Fitting a nanobody to a charged face of a Kitasatospora repeat protein

A surface that mixes acidic, basic and nonpolar side chains poses a chemical problem: a binder must cover the nonpolar patches without stranding a charge or crowding it against its own kind. The target here, a TIGR01451 family repeat protein from Kitasatospora, presented such a surface across its strands and adjoining loops. All structures and outcomes were computed, so every statement about binding is a prediction from a model, not a measurement.

Target sequence: MRRRLGPLSRAGTCAAICALATGTTLLGSGPALGEPAPAGHRAAAAAEVHSDLRVIEAEIDPVQPGGTTTLRAVISNDGPGETDAGFAVTVRLPEGATAVGPFFPDNCHPDTEADDLLCHFDTGLPVLRSASVEVPVRVEAGLHPGDQLEDGLVTVYDPDQPEITHSRPFAIDIV

Starting nanobody: QVQLQESGGGLVQAGGSLRLSCAASGNSFRYYPMGWYRQAPGKEREFVAAIIRPTITKYADSVKGRFTISRDNAKNTVYLQMNSLKPEDTAVYYCASNSKEYWGQGTQVTVSS

Co-folded model of the target and the binder:
Amino acid sequence: MRRRLGPLSRAGTCAAICALATGTTLLGSGPALGEPAPAGHRAAAAAEVHSDLRVIEAEIDPVQPGGTTTLRAVISNDGPGETDAGFAVTVRLPEGATAVGPFFPDNCHPDTEADDLLCHFDTGLPVLRSASVEVPVRVEAGLHPGDQLEDGLVTVYDPDQPEITHSRPFAIDIV
Amino acid sequence: QVQLQESGGGLVQAGGSLRLSCAASGNSFRYYPMGWYRQAPGKEREFVAAIIRPTITKYADSVKGRFTISRDNAKNTVYLQMNSLKPEDTAVYYCASNSKEYWGQGTQVTVSS
């Protein structure tokens, strides 16, 4: 069963249900990103089937100082709806780690303004299906065994409903 | 472990302004998408505003044009600037990660007529 009702979905169900139901447009303060326009809100007004994109895995093997390892993240859609066109995944690496190619999917690009790697999936994610992100990283050579690079983060969102997101932290152990 | 603490609530007259702050402990919050939610007595908690990336924000229709969400990553803090307040804005305001795993304890905003 790949459907995940982890703490975030329970919290969203018990404490923050209103956030999912109120995904209306707020473009008045939307800056350069342009168009979180009315589209997502029309879907919500239809009393509708919603996607529930989640980062169900964010794993990275321990690595020696100066070495290379790969972050592997898995995105699922707990549903009950699928995403319309596509979705985005961001990867924020801890300080001391640098993304090195090649990435999977191919459509992953560094974003210096957000200080992360932005990956686009051009097709939606059906319910009970998953997508993978693979990011090879190199860690600084000046690190020491026993160090932990903290505050890595993988986030998934639908660009048409960006207020509905899910994140999973990760850390890199130095051995 | 992440903890969120709201501040800046209080009593204000209609038409007035307040700025709420949400201070996060732990380094990971400066990169999380964050949001504000509110709950009036006898009502369900509702979405107010979210900030997902430096340049992506979203607002509930009821607050659009009056409220502004922002963040200061150096201070590990998210803000909600609330202008042109109405009695209908009276509620307990909560900050949360947009993963909805972590919530603050809330700050009361009361807008008098």

Residues are numbered sequentially along each chain, not by an antibody convention. In the starting binder's CDR1, Tyr31 hydrogen-bonded to target Arg92, Tyr32 lay against Leu153 and Ser167, and Pro33 met Thr155 and Thr165. In CDR2, Arg53 formed salt bridges with target Asp111 and Asp116, while Ile52 and Ile56 touched Pro162. In CDR3, Asn98 and Ser99 hydrogen-bonded to the target backbone. Each trial made swaps in the binder and was compared with the template, the best design up to that point.

Trial 1. Y32V/P33Q/K58N ranked far worse. The swaps shrank the ring beside target Leu153, replaced the rigid proline against Thr155 and Thr165, and removed the positive charge near Glu163. The model could not place the variant reliably, and no single swap could be blamed.

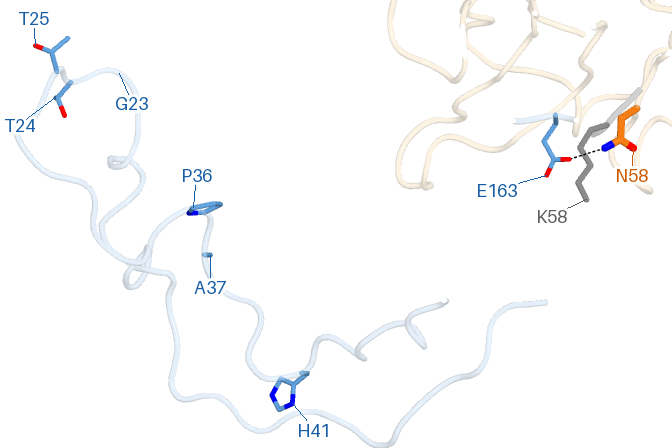
K58N is shown with target residues including Glu163, with the old side chain in gray, the new one in orange and the target in blue. Dashes in these pictures mark polar contacts in a single prediction; a bond that most other predictions lack is treated as absent in the text.

Trial 2. With Y31K/S99D/E101V, computed binding went down, and the binder's position became uncertain. Lys31 may have brought a positive charge too near target Arg92. However, Ser99, which had touched target His166 and bonded to the Ser167 backbone, changed too, as did Glu101, which had no steady partner.

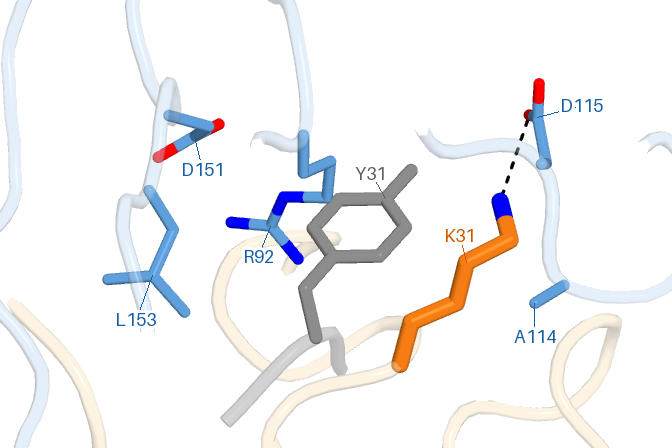
Y31K is shown with target Arg92, Asp115 and Asp151.

Trial 3. Y31Q alone ranked worse and yielded no dependable complex. Glutamine can form hydrogen bonds but lacks the ring that had rested against target Arg92. Aromatic faces pair well with arginine's flat, charged end, so losing that contact was a plausible cause.

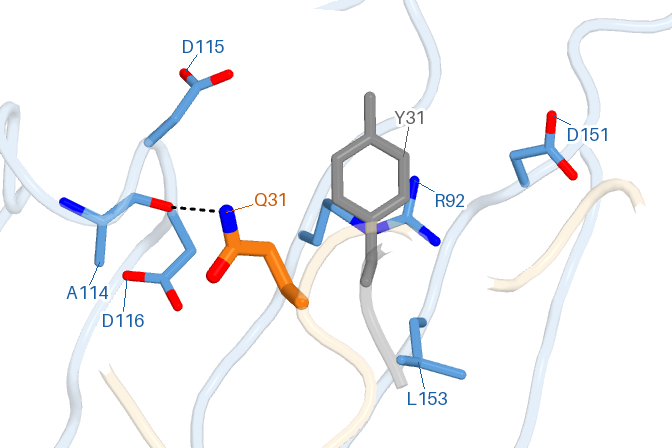
Y31Q is shown with target Arg92, Ala114 and Leu153.

Trial 4. Y32E/I56V was expected to reduce affinity. It put an acid where Tyr32 had covered target Leu153 and shortened the CDR2 side chain against Tyr157 and Pro162. Either could have weakened nonpolar contact, but the modelled arrangement was too uncertain to tell.

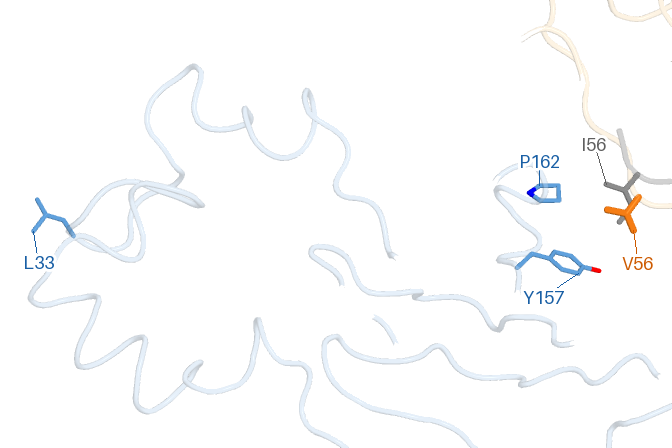
I56V is shown with target Tyr157 and Pro162.

Trial 5. T55A/Y59G ranked better and became the template. In CDR2, Thr55 had only grazed target Glu113, and neither Tyr59 nor the new residues made steady contact. The binder shifted, and its Ile52 lost touch with target Thr165. These contacts did not explain the gain.

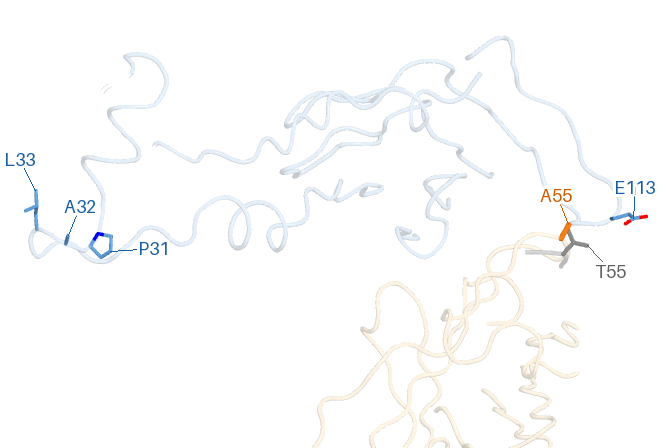
T55A is shown with target residues including Glu113.

Trial 6. Y31Q, repeated on the new template, again lowered computed binding. The binder moved, and Gln31 hydrogen-bonded to the backbone of target Ala114 instead of lying against Arg92. The new bond apparently did not make up for the lost ring.

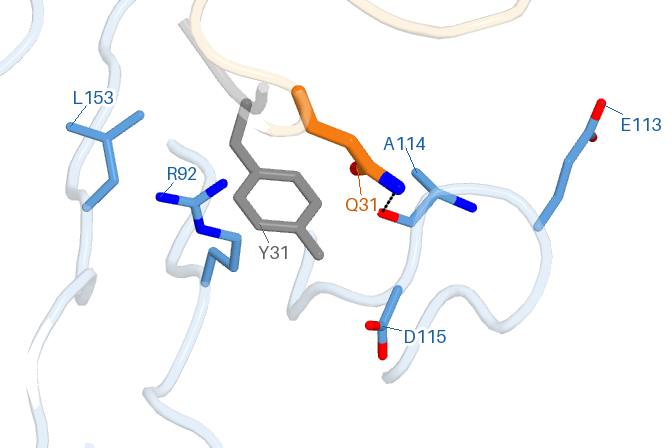
Y31Q is shown with target Arg92, Ala114 and Asp115.

Trial 7. Y32R/I52T/R53G ranked far worse, with no trustworthy placement. Glycine removed Arg53's salt bridges to target Asp111 and Asp116, along with its contacts to Thr90, Leu118 and Tyr157. The other swaps put a charge where Tyr32 had met Leu153 and a polar group where Ile52 had met Tyr157 and Pro162. Any of these could have contributed.

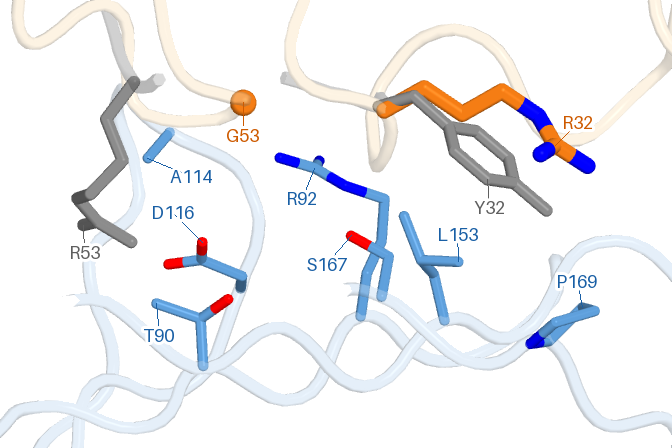
Y32R and R53G, laid onto the earlier design's pose, are shown with target Asp116, Leu153 and Ser167.

Trial 8. Computed binding fell steeply with Y31H/P54G/N98R, and the model settled on no clear complex. The ring beside target Arg92 became smaller, and the proline against Ala114 gave way to flexible glycine. A long, charged arginine replaced Asn98, which by now bonded to the target's Ser167 backbone. Their separate effects were unknown.

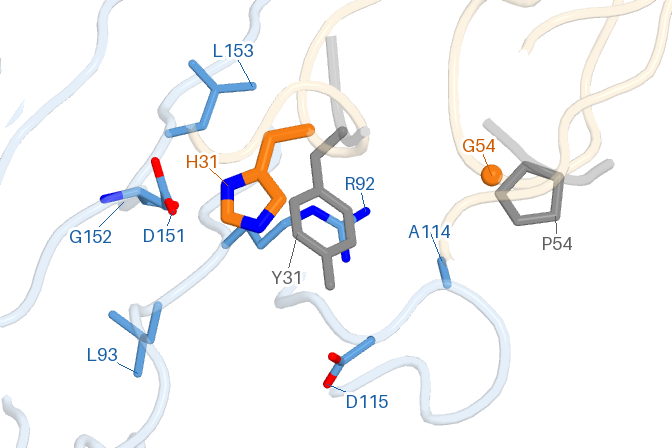
Y31H and P54G, laid onto the earlier design's pose, are shown with target Arg92 and Ala114.

Trial 9. Y31F/P33E was expected to reduce affinity greatly, and the binder could not be positioned with confidence. Phe31 kept a ring for target Arg92 but lacked the hydroxyl. Glu33 was the more drastic change chemically, putting a charge where proline had fitted against target Thr155 and Thr165, though neither swap was tested alone.

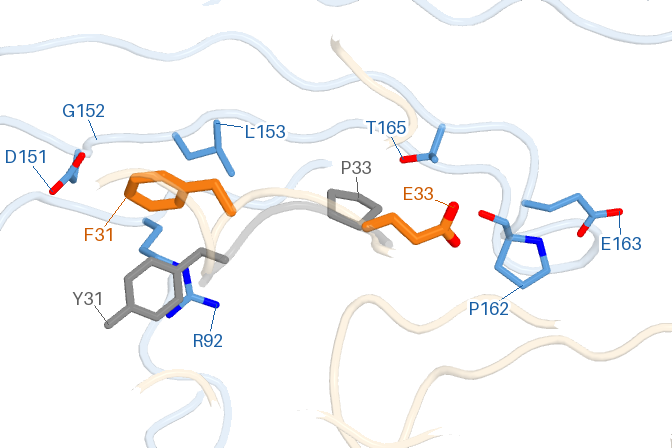
P33E and Y31F, laid onto the earlier design's pose, are shown with target Arg92, Glu163 and Thr165.

Trial 10. N98D ranked about the same, so the template stayed. Asp98 kept the bond to the target's Ser167 backbone, added hydrogen bonds to Thr165 and Ser167, and touched His166. The binder shifted, and Ile52 regained target Thr165. A carboxylate accepts bonds from hydroxyls well, but the cost of drawing it out of water may have cancelled the benefit.

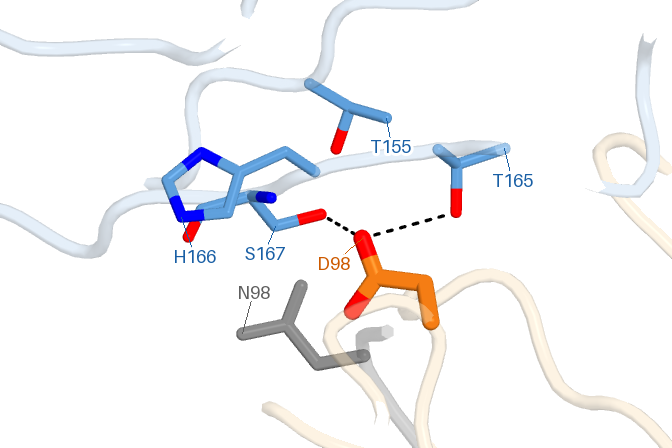
N98D is shown with target Thr165, His166 and Ser167.

Trial 11. S28N/Y32K/R53E ranked far worse and gave no reliable structure for the complex. Reversing the charge at 53 presumably turned attraction to target Asp111 and Asp116 into repulsion. Yet the ring against Leu153 was also lost, and Ser28, in marginal contact with target Asp151, changed as well.

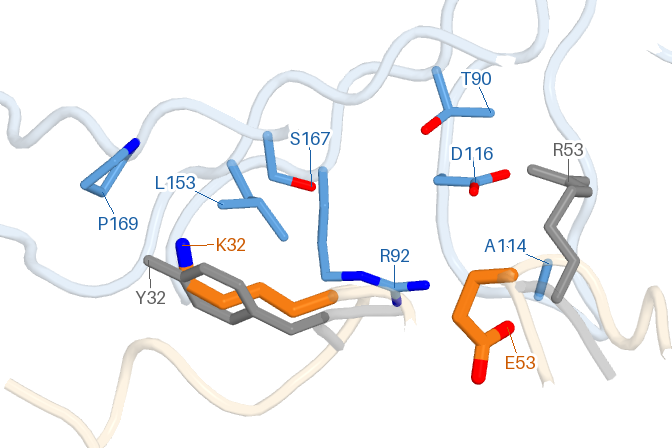
R53E and Y32K, laid onto the earlier design's pose, are shown with target Asp116, Leu153 and Ser167.

Trial 12. Computed binding went up with I52V/N98D, and both swaps entered the template. Val52 kept target Tyr157 and Pro162 and also reached Thr165, while Asp98 again bonded to Thr165 and Ser167. The binder shifted, drawing its Ile56 away from Tyr157. Since N98D alone had been neutral, valine made the difference in this pairing, perhaps because a smaller side chain let the surfaces settle together.

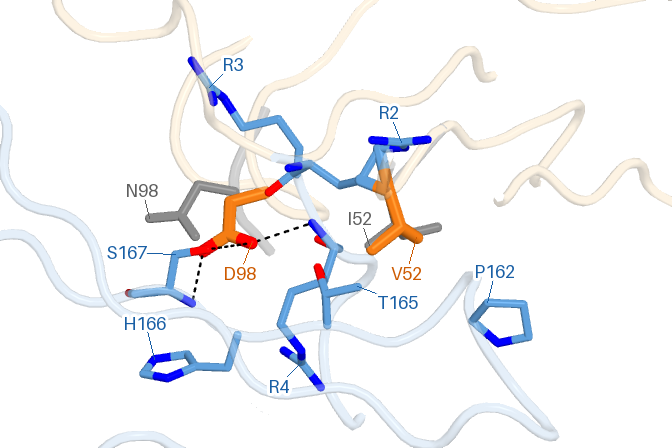
N98D and I52V are shown with target Pro162, Thr165 and Ser167, with the old binder laid onto the new pose.

Trial 13. M34K/V52Y ranked far worse, leaving the docking unresolved. Tyrosine may have been too bulky for the space valine had filled among target Tyr157, Pro162 and Thr165. Met34 had no steady target contact, but this position usually faces a nanobody's core, where lysine could disturb the fold.

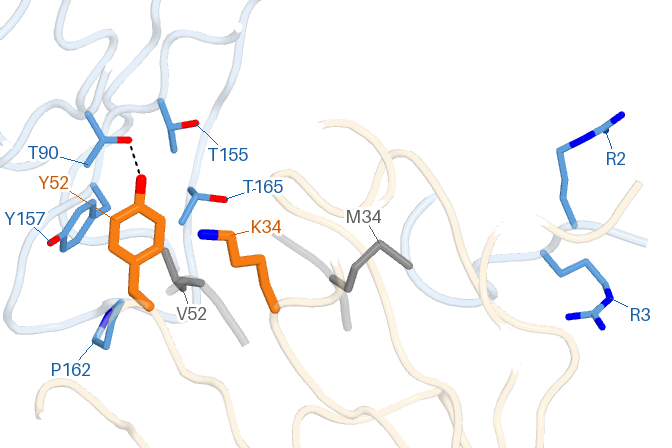
V52Y and M34K are shown with target residues including Tyr157, Pro162 and Thr165.

Trial 14. For K58Y/D98G, predicted affinity dropped sharply and no convincing complex emerged. Tyrosine could not reproduce the salt bridge from Lys58 to target Glu163, and glycine had no side chain to bond with Thr165 and Ser167. Both losses were plausible causes.

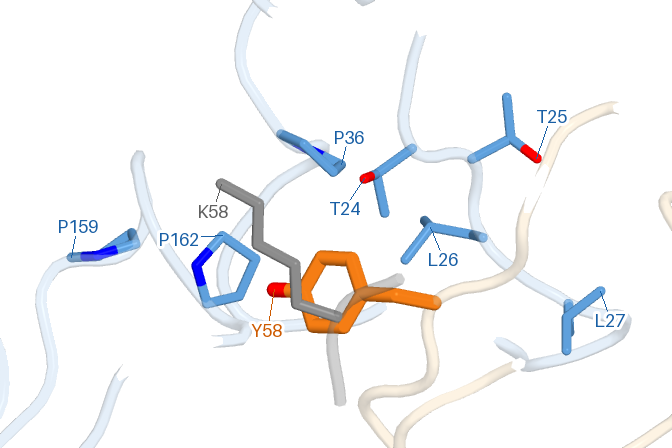
K58Y is shown with target residues including Pro159 and Pro162.

Trial 15. K100G was expected to enhance affinity and was carried forward. Neither residue at this CDR3 position held a steady contact with the target, although the binder shifted. The effect was presumably indirect, perhaps through greater backbone freedom close to Asp98 and Ser99.

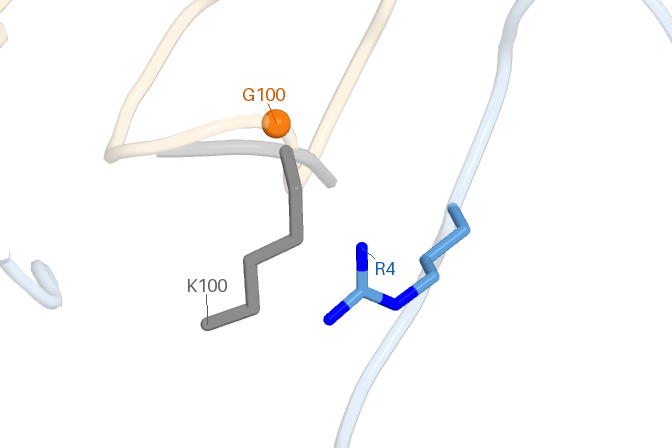
K100G is shown with target Arg4, with the old binder laid onto the new pose.

Trial 16. N27D/P54I/Y102E ranked worse. Asn27 had only brushed target Asp151, whereas Asp27 set a like charge close to it. Ile54 kept proline's contacts with target Glu113 and Ala114, and position 102 remained without a steady partner. As the binder moved, its Arg30 approached target Arg92, and Val52 and Asp98 lost close contact with Thr165. Repulsion and these losses may have outweighed a new bond from Tyr31 to target Asp115 and the return of Ile56 to Tyr157.

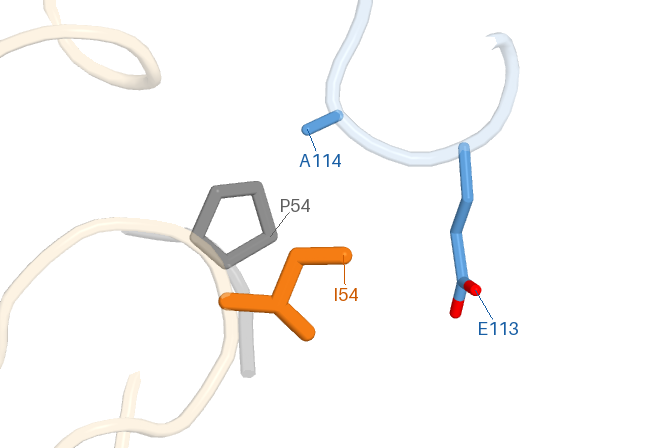
P54I is shown with target Glu113 and Ala114.

Trial 17. S28T/T57I/G59Y raised computed binding and became the template. None of these positions steadily touched the target before or after. The binder shifted so that Ile56 met target Tyr157 and Ser99 met Ile164, while Arg53 left Leu118. The swaps probably acted indirectly and could not be separated. With Tyr59 restored, the glycine from trial 5 proved dispensable in this setting.

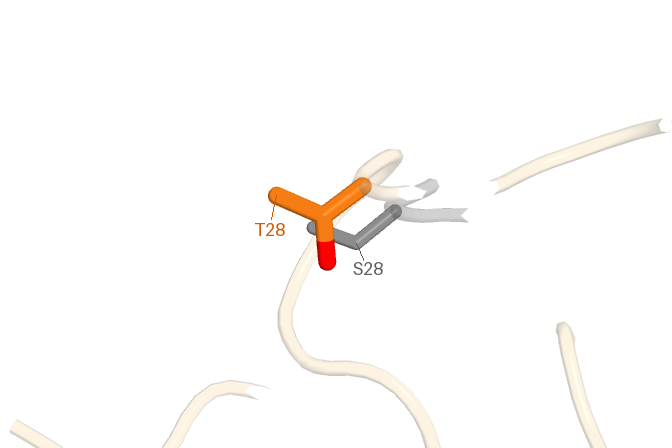
S28T is shown with no target residue near enough to be drawn.

The design from trial 17 was the best overall. It carried S28T/I52V/T55A/T57I/N98D/K100G, ranked far better than the start and had a confidently predicted interface.

Final nanobody: QVQLQESGGGLVQAGGSLRLSCAASGNTFRYYPMGWYRQAPGKEREFVAAIVRPAIIKYADSVKGRFTISRDNAKNTVYLQMNSLKPEDTAVYYCASDSGEYWGQGTQVTVSS

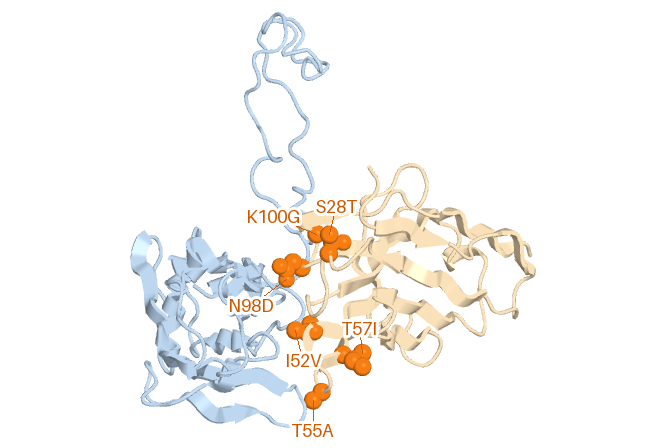
The final complex is shown with the target in pale blue, the binder in pale orange and the side chains that differ from the start as orange spheres.

The predictions favored a binder that matched this target's charges locally. In the final model, binder Arg53 paired with target Asp111 and Asp116, Lys58 with Glu163, Arg30 with Asp151, and Glu101 with Arg54. Between the charges, they favored rings and compact nonpolar side chains: binder Tyr31 against target Arg92, Tyr32 against Leu153 and Ser167, Pro33 and Val52 against Thr165, Pro54 against Ala114, and Ile56 against Tyr157 and Pro162. Framework Phe47 and CDR2 Ala50 flanked target Glu163. Along target residues 165 to 167, small hydrogen-bonding side chains suited the binder, with Asp98 preferred over asparagine only when accompanied by Val52. Glycine was favored over lysine at binder position 100, outside the direct contacts.

The clearest thing to avoid was trading binder Tyr31 for glutamine. The predictions also disfavored variants that replaced Tyr32 or Pro33, removed the positive charge at 53 or 58, put a bulky residue at 52, or set an acid beside target Asp151, although each of those warnings rested on swaps made in combination.